# Antibody replacements at the surface of acyl carrier protein

The target, acyl carrier protein from Pseudomonadota: MSSMEQQVIKMVAEQLSINESRVTPDAAFIEDLGADSLDKVELVMNLEQAFGIKVKDEDGEKVSTIQDVYDLIRSHMPPLAA

The starting antibody Fv: VH: QVQLVQSGAEVKKPGSSVKVSCKASGGTIRNIAISWVRQAPGQGLEWMGWIDPSDGETNYAQKFQGRVIITADESSNTAYMELNSLKSEDTAVYYCAKLFLRKSSPGRILIWGLLHIWGQGTMVTVSS VL: DIVLTQTPLSLPVSLGDQASISCRSSQSPVDSDGKTYVHWYLQKPGQSPKLLIYKTSNRYSGVPDRFSGSGSGTDFTLKISRVEAEDLGVYFCSQLDPSLILTFGAGTKLELK

Folding the sequences together gives this model.
């Protein structure tokens, strides 16, 4: 598990006041983790700050699961040097 | 989820001060911008000010500048609003609410300003 | 400072009616995307205000789809397609200006005829 994924798990668990063990890649924010519509917005804002990225509203709206968050971050971060 | 629980109702005399507390649970106050809003009986909502506890920045409505002090205490996970030199027209319900506040770097474009979660309100009655 | 003008101030309805509430801003503060937004709250009798619609048109979780928000620039509208008894109360619009000052409209009371 990457350091980015570990950081995301901690951020989600803290924001939603849940155990980190519930933050699995297939867990859905609303259906499984009890998030409301603004919890997703707040999470995206916190991720932008933590990772130094900018996420379009439409891309943030597509996020449904924890795996979607990982994919979102990877797509907005510059690749490591080859 | 974050919940905001406020202190109980108060009865005050003109010229005194009141300090209303707003305790966060299910989250850390440091991560939560807090706005204070009041509502006089039968009237609308009146913004008083906000605090961003992450950096301690405050902004006060001009009407309350010099009379209101908004603070946050991480150790008690509680925000406070103190209103000094009370008058009868300060009789109102005082609300705290979680404010989505984003200051773009270098801080010129506003992203939000919505009040997501509200406390239950605190009635403050000022009478002689 | 921004001034938000809500009309009407009182809106008497029968259950099942459509309702429309206007919020007009004296300014048009833009977000990072170049657009202007308002937020809508409902305060039911004896309760704290509750978030209803954010960023002009987005329904908050648990808000029925009979509520819709629209608008741009200085003119914003909240619509209720079929008013139900639980919709009665006072509706407020709000906006944050570039000086980080939060402003509310005066409110629109939705009440039975």

The starting site centred on the target's Leu38, Val41 and Met45, a hydrophobic patch bordered by acidic Asp36, Glu42 and Asp57. Antibody residues are marked VH or VL and numbered sequentially along each chain; unmarked residues are the target's. All structures and binding effects here are computed estimates that only experiments could confirm.

## The hydrophobic patch and its rim

The first design was VH F100Y/I111L/W112I. In CDR-H3, VH Phe100 had covered Leu38, Val41, Glu42 and Met45, VH Trp112 had touched Val41, and VH Ile111 had no consistent contact. These swaps left a weaker predicted binder, with no reliable pose. A hydroxyl may have suited the greasy patch poorly, but any of the three could have been responsible.

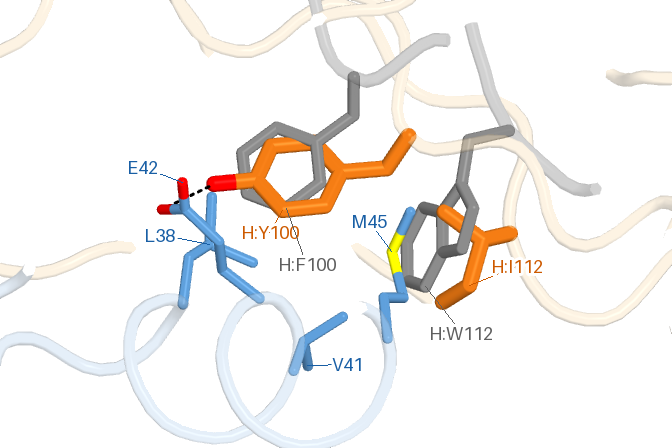
VH F100Y/W112I near Leu38, Val41, Glu42 and Met45, with old side chains gray, new ones orange and target residues blue. Only one of the repeated predictions is pictured each time, with dashes for its possible hydrogen bonds; the text goes by what most predictions agree on, which may be fewer bonds.

VH W112M with VL S61N replaced the tryptophan on Val41 and a serine hydrogen-bonded to Ser37. This binder was predicted to perform like the running best, still the starting design. VH Met112 found no stable contact and VL Asn61 only grazed Asp36 and Ser37, so neither original interaction seemed essential.

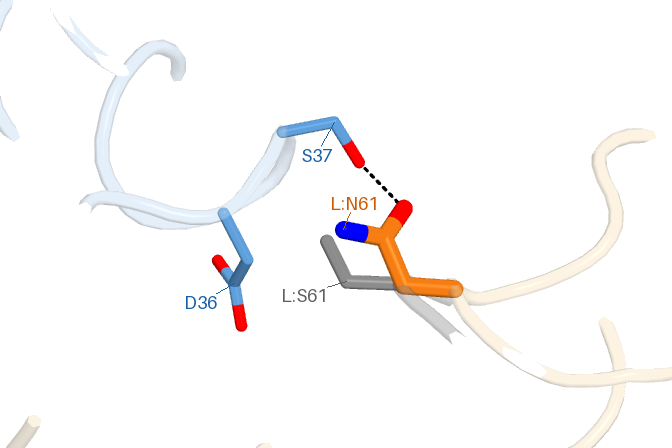
VL S61N beside Asp36 and Ser37.

In VH R102P/W112L/H116R, the outgoing VH Arg102 had rested on Met45 and VH Trp112 on Val41, while VH His116 had hydrogen-bonded to Asp36 and touched Leu38. The combination was predicted to preserve affinity. The pose shifted, VH Pro102 and VH Leu112 met Met45, and VH Arg116 formed salt bridges with Asp36, Asp39 and Glu42. VH Ser104 gained a hydrogen bond to Asn46, but VH Lys98 lost its Glu42 salt bridge, perhaps offsetting the gains.

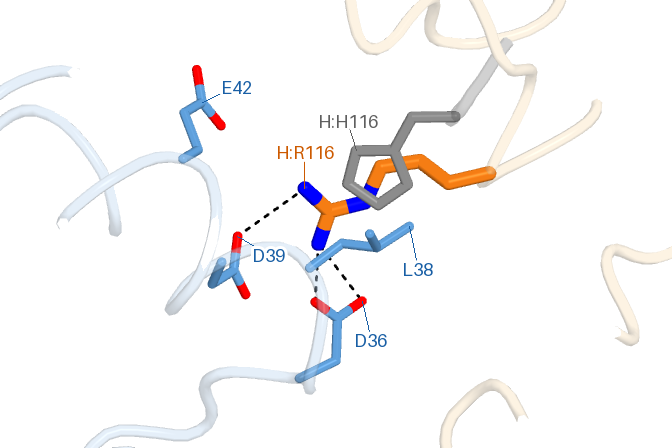
VH H116R among Asp36, Leu38, Asp39 and Glu42.

VL Y60L/S61Q changed the serine at Ser37 and a tyrosine that lay against Asp36 and Leu38, hydrogen-bonding to the former. The modelled hold was neither tighter nor looser. VL Leu60 kept Leu38, VL Gln61 lay against Ile30 and Asp36, and VH Gln1 picked up an Asp36 hydrogen bond, possibly compensating for the tyrosine's.

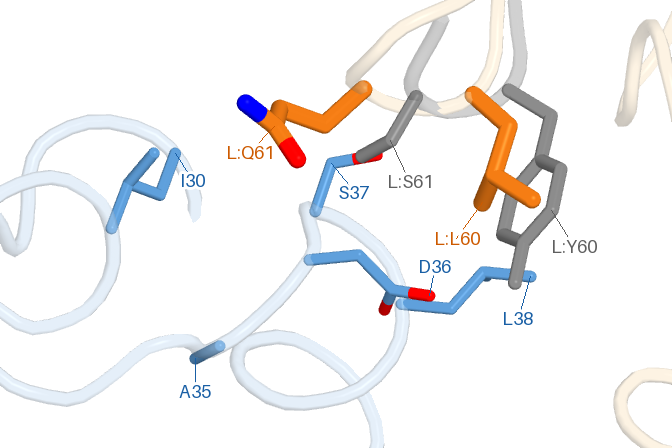
VL Y60L/S61Q with Ile30, Asp36, Ser37 and Leu38.

Next came VH G27Y/F100N with VL Y54P. VH Gly27 had only brushed Ser17, whereas VH Phe100 and VL Tyr54 both contacted Leu38. The prediction flagged a large affinity loss, and no dependable pose emerged. Stripping two rings from Leu38 was a plausible cause, though proline could also have distorted the VL framework.

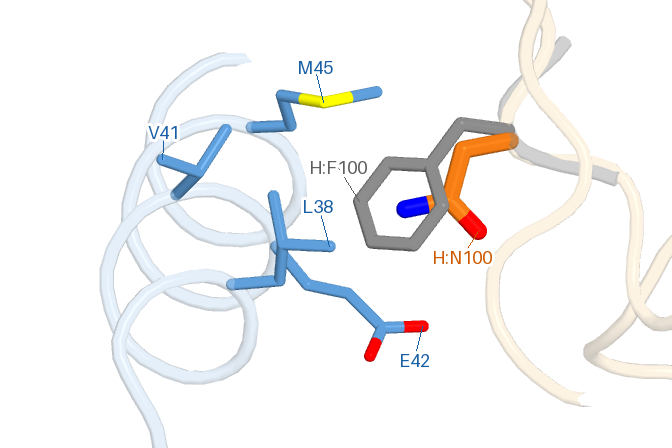
VH F100N laid onto the earlier pose, near Leu38, Val41, Glu42 and Met45.

VH G27K/R102T replaced the glycine near Ser17 and the arginine on Met45. The result was an equally good binder in the model. In a shifted pose, VH Lys27 paired with Glu42 and VH Thr102 still touched Met45. Again, a new salt bridge brought no net benefit.

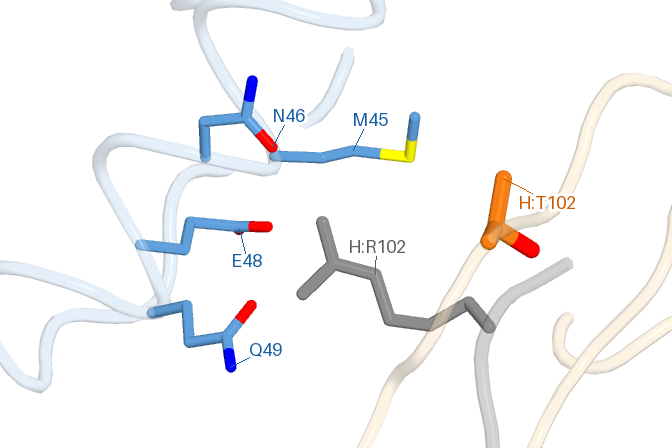
VH R102T near Met45, Asn46, Glu48 and Gln49.

## CDR-H3 over Leu38 and Met45

VH F100I/R108N exchanged the central phenylalanine and an arginine without a regular target partner. This binder far outperformed the running best in the prediction and took its place. VH Ile100 touched just Leu38 and Met45, VH Asn108 made no lasting contact, and VH Gln1 bonded to Asp36. A compact branched side chain may have seated better, but the contacts did not explain so large a gain, and neither replacement was tested alone.

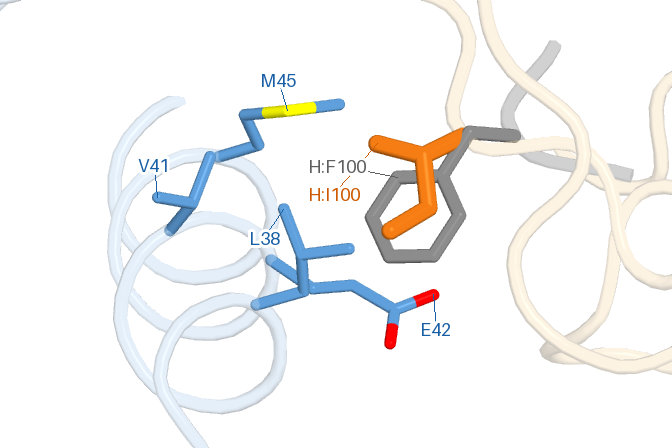
VH F100I against Leu38, Val41, Glu42 and Met45.

VH I100H/N108I revisited both positions, the isoleucine on Leu38 and Met45 and the unengaged asparagine. It was predicted to reduce affinity sharply, and its pose was uncertain. A polar imidazole probably matched the patch poorly, although the second replacement may have contributed.

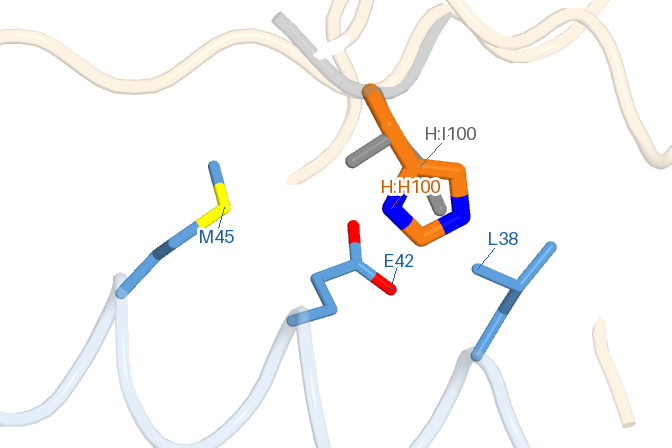
VH I100H laid onto the earlier pose, beside Leu38, Glu42 and Met45.

VH I100V/L110M with VL K55L altered that same isoleucine, a leucine skimming Asp57 and a lysine salt-bridged to Asp57. The computed grip was about unchanged. VH Val100 touched Leu38 and Glu42, while the other two new residues had no persistent partners. Valine apparently preserved the hydrophobic fit, and the salt bridge looked dispensable.

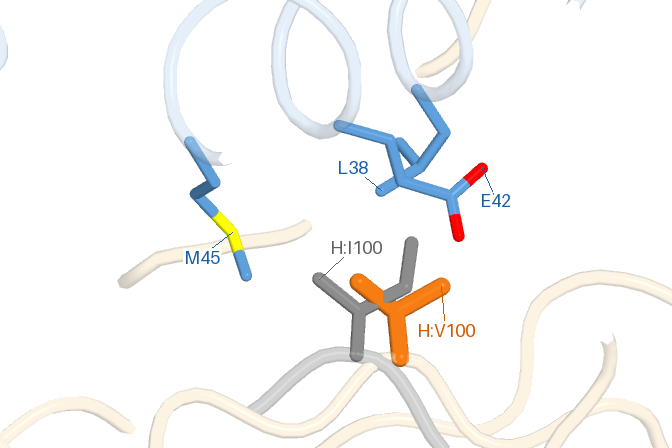
VH I100V with Leu38, Glu42 and Met45.

## Around Asp36 and Ser37

VH L101F/H116L with VL S61R replaced a leucine grazing Met45, the histidine on Asp36 and Leu38, and a serine now only loosely touching Asp36 and Ser37. The model flagged a large drop in affinity and gave no trustworthy pose. Leucine could not keep the histidine's hydrogen bond, which may have mattered, as might the added bulk elsewhere.

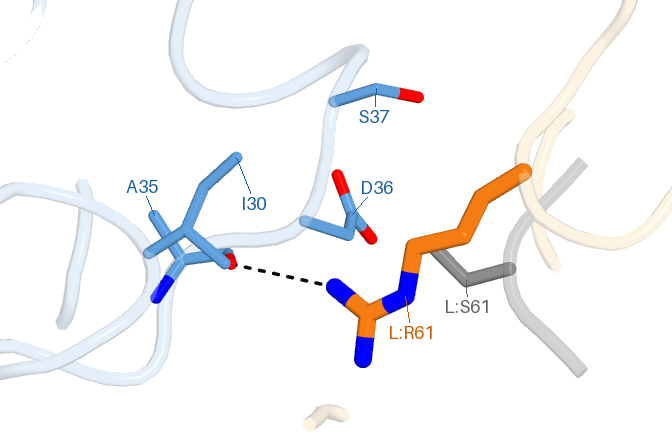
VL S61R near Ile30, Ala35, Asp36 and Ser37.

VH I100Y/H116S changed two Leu38 contacts, the isoleucine also reaching Met45 and the histidine also bonding to Asp36. The swaps left a much weaker predicted binder without a well-defined pose. Tyrosine at VH 100 had now accompanied two losses, and serine was probably too short to stand in for histidine.

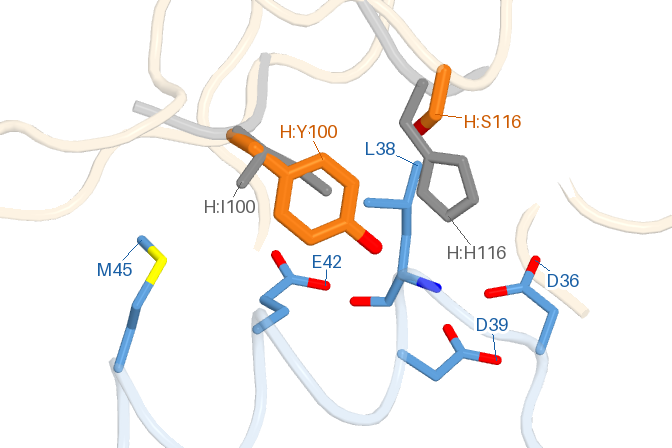
VH I100Y/H116S laid onto the earlier pose, with Asp36, Leu38, Asp39, Glu42 and Met45.

VH G27W with VL Y60F/S61E replaced a glycine by then out of contact, the tyrosine on Asp36 and Leu38, and the loosely held serine. This binder was predicted to outperform the running best and was carried forward. VL Phe60 kept the packing without the hydrogen bond, VL Glu61 hydrogen-bonded to Ser37's side chain and backbone, and VH Trp27 brushed Gln15 and Asp39. Closer contact along this rim may have outweighed both the like charges of VL Glu61 and Asp36 and the loss of VH Gln1's bond to Asp36.

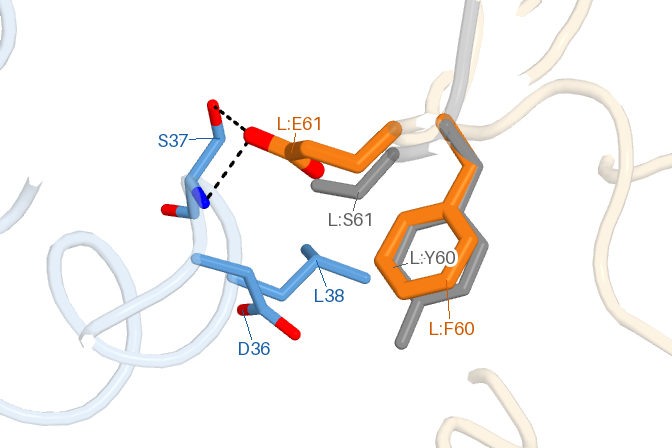
VL Y60F/S61E beside Asp36, Ser37 and Leu38.

## The CDR-H3 tip and the core

VH S105H/I109P changed two loop residues that had no steady hold on the target. It was predicted to enhance affinity and became the running best. VH His105 hydrogen-bonded to Glu48 and the Val55 backbone and lay against Lys54. VH Arg102 gained bonds to Asp57 and the Val55 backbone, and VH Trp27 to the Gln15 backbone, while VH Ile100 and VH Trp112 left Met45. VH Pro109 made no consistent contact, but may have stiffened the loop in a useful shape.

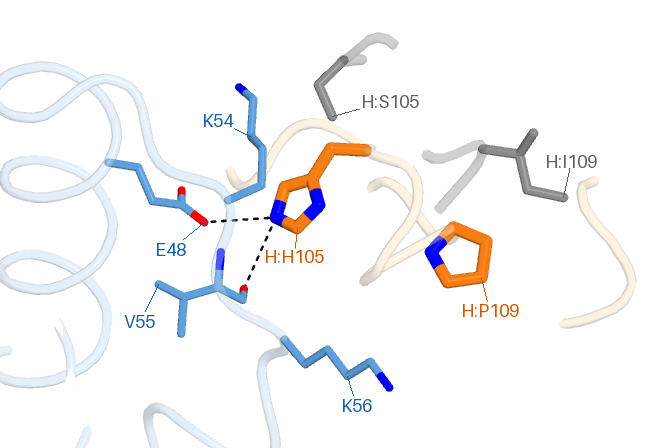
VH S105H/I109P near Glu48, Lys54, Val55 and Lys56, with the old binder laid onto the new pose.

VH I32L with VL Y54W replaced an isoleucine at the edge of Glu42 and the tyrosine on Leu38. The predicted hold stayed much the same. VL Trp54 spread across Ser37, Leu38 and Val41, but VH Leu32 had no regular contact and VH Asn31 lost a hydrogen bond to Glu14, perhaps cancelling any benefit.

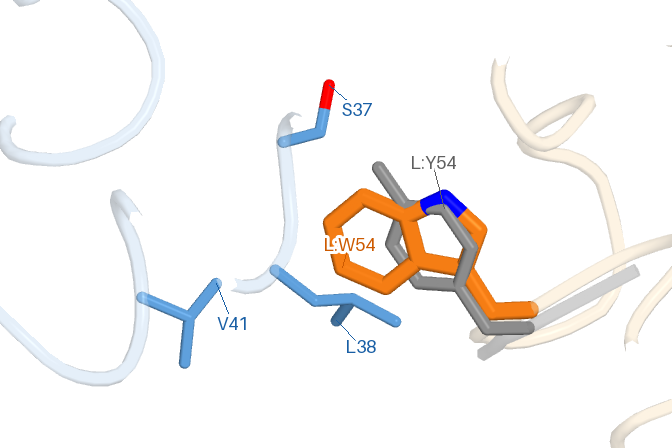
VL Y54W over Ser37, Leu38 and Val41.

VH I100N/L101F changed the isoleucine on Leu38 and its neighbour near Met45. The prediction flagged a steep affinity loss. The antibody docked differently, with VH Asn100 bonding to Asp36 and Asp39 and the VH Phe101 backbone to Ser17. These polar contacts apparently could not make up for the original fit.

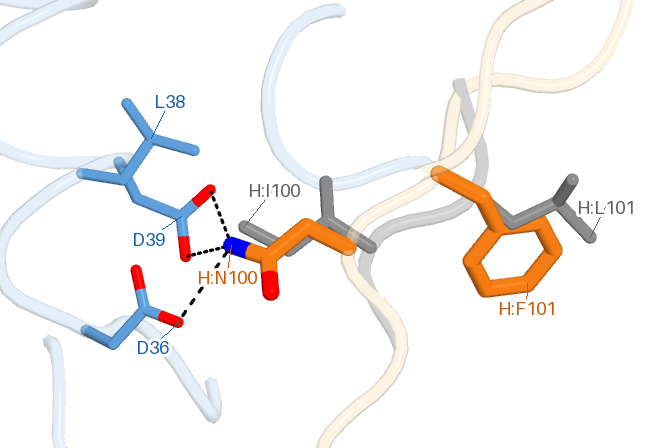
VH I100N/L101F near Asp36, Leu38 and Asp39, with the old binder laid onto the new pose.

## What the target wants

The best design carried VH G27W/F100I/S105H/R108N/I109P and VL Y60F/S61E, and was predicted to bind far better than the start: VH: QVQLVQSGAEVKKPGSSVKVSCKASGWTIRNIAISWVRQAPGQGLEWMGWIDPSDGETNYAQKFQGRVIITADESSNTAYMELNSLKSEDTAVYYCAKLILRKSHPGNPLIWGLLHIWGQGTMVTVSS VL: DIVLTQTPLSLPVSLGDQASISCRSSQSPVDSDGKTYVHWYLQKPGQSPKLLIYKTSNRFEGVPDRFSGSGSGTDFTLKISRVEAEDLGVYFCSQLDPSLILTFGAGTKLELK

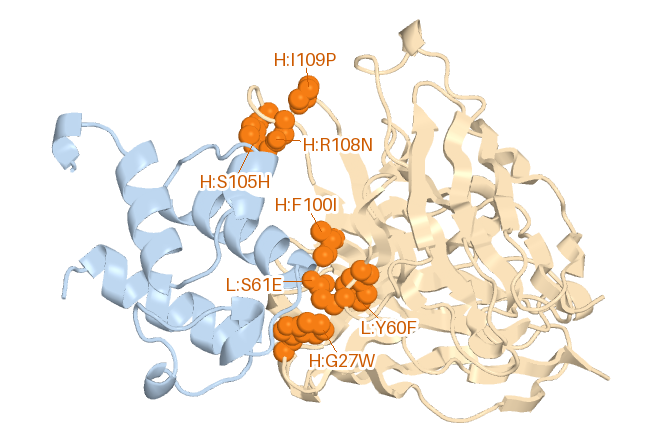
The final complex, target pale blue and binder pale orange, with side chains that differ from the start as orange spheres.

The predictions favored enclosing Leu38 with a compact hydrophobic residue at VH 100 (Ile or Val), VH Leu114, and aromatics at VL 54 and VL 60. Around that core, they favored polar partners: VH His116 for Asp36 (Arg was tolerated), VH Lys98 for Glu42 and VL Glu61 for Ser37. In the final model, VH Arg102, VH His105 and VH Asn108 together gripped Glu48 and the stretch from Lys54 to Asp57.

They disfavored designs with Tyr, His or Asn at VH 100, Phe at VH 101, Leu or Ser at VH 116, or Pro at VL 54, although each came with other replacements. Extra salt bridges did not reliably improve predicted binding, even on this acidic target.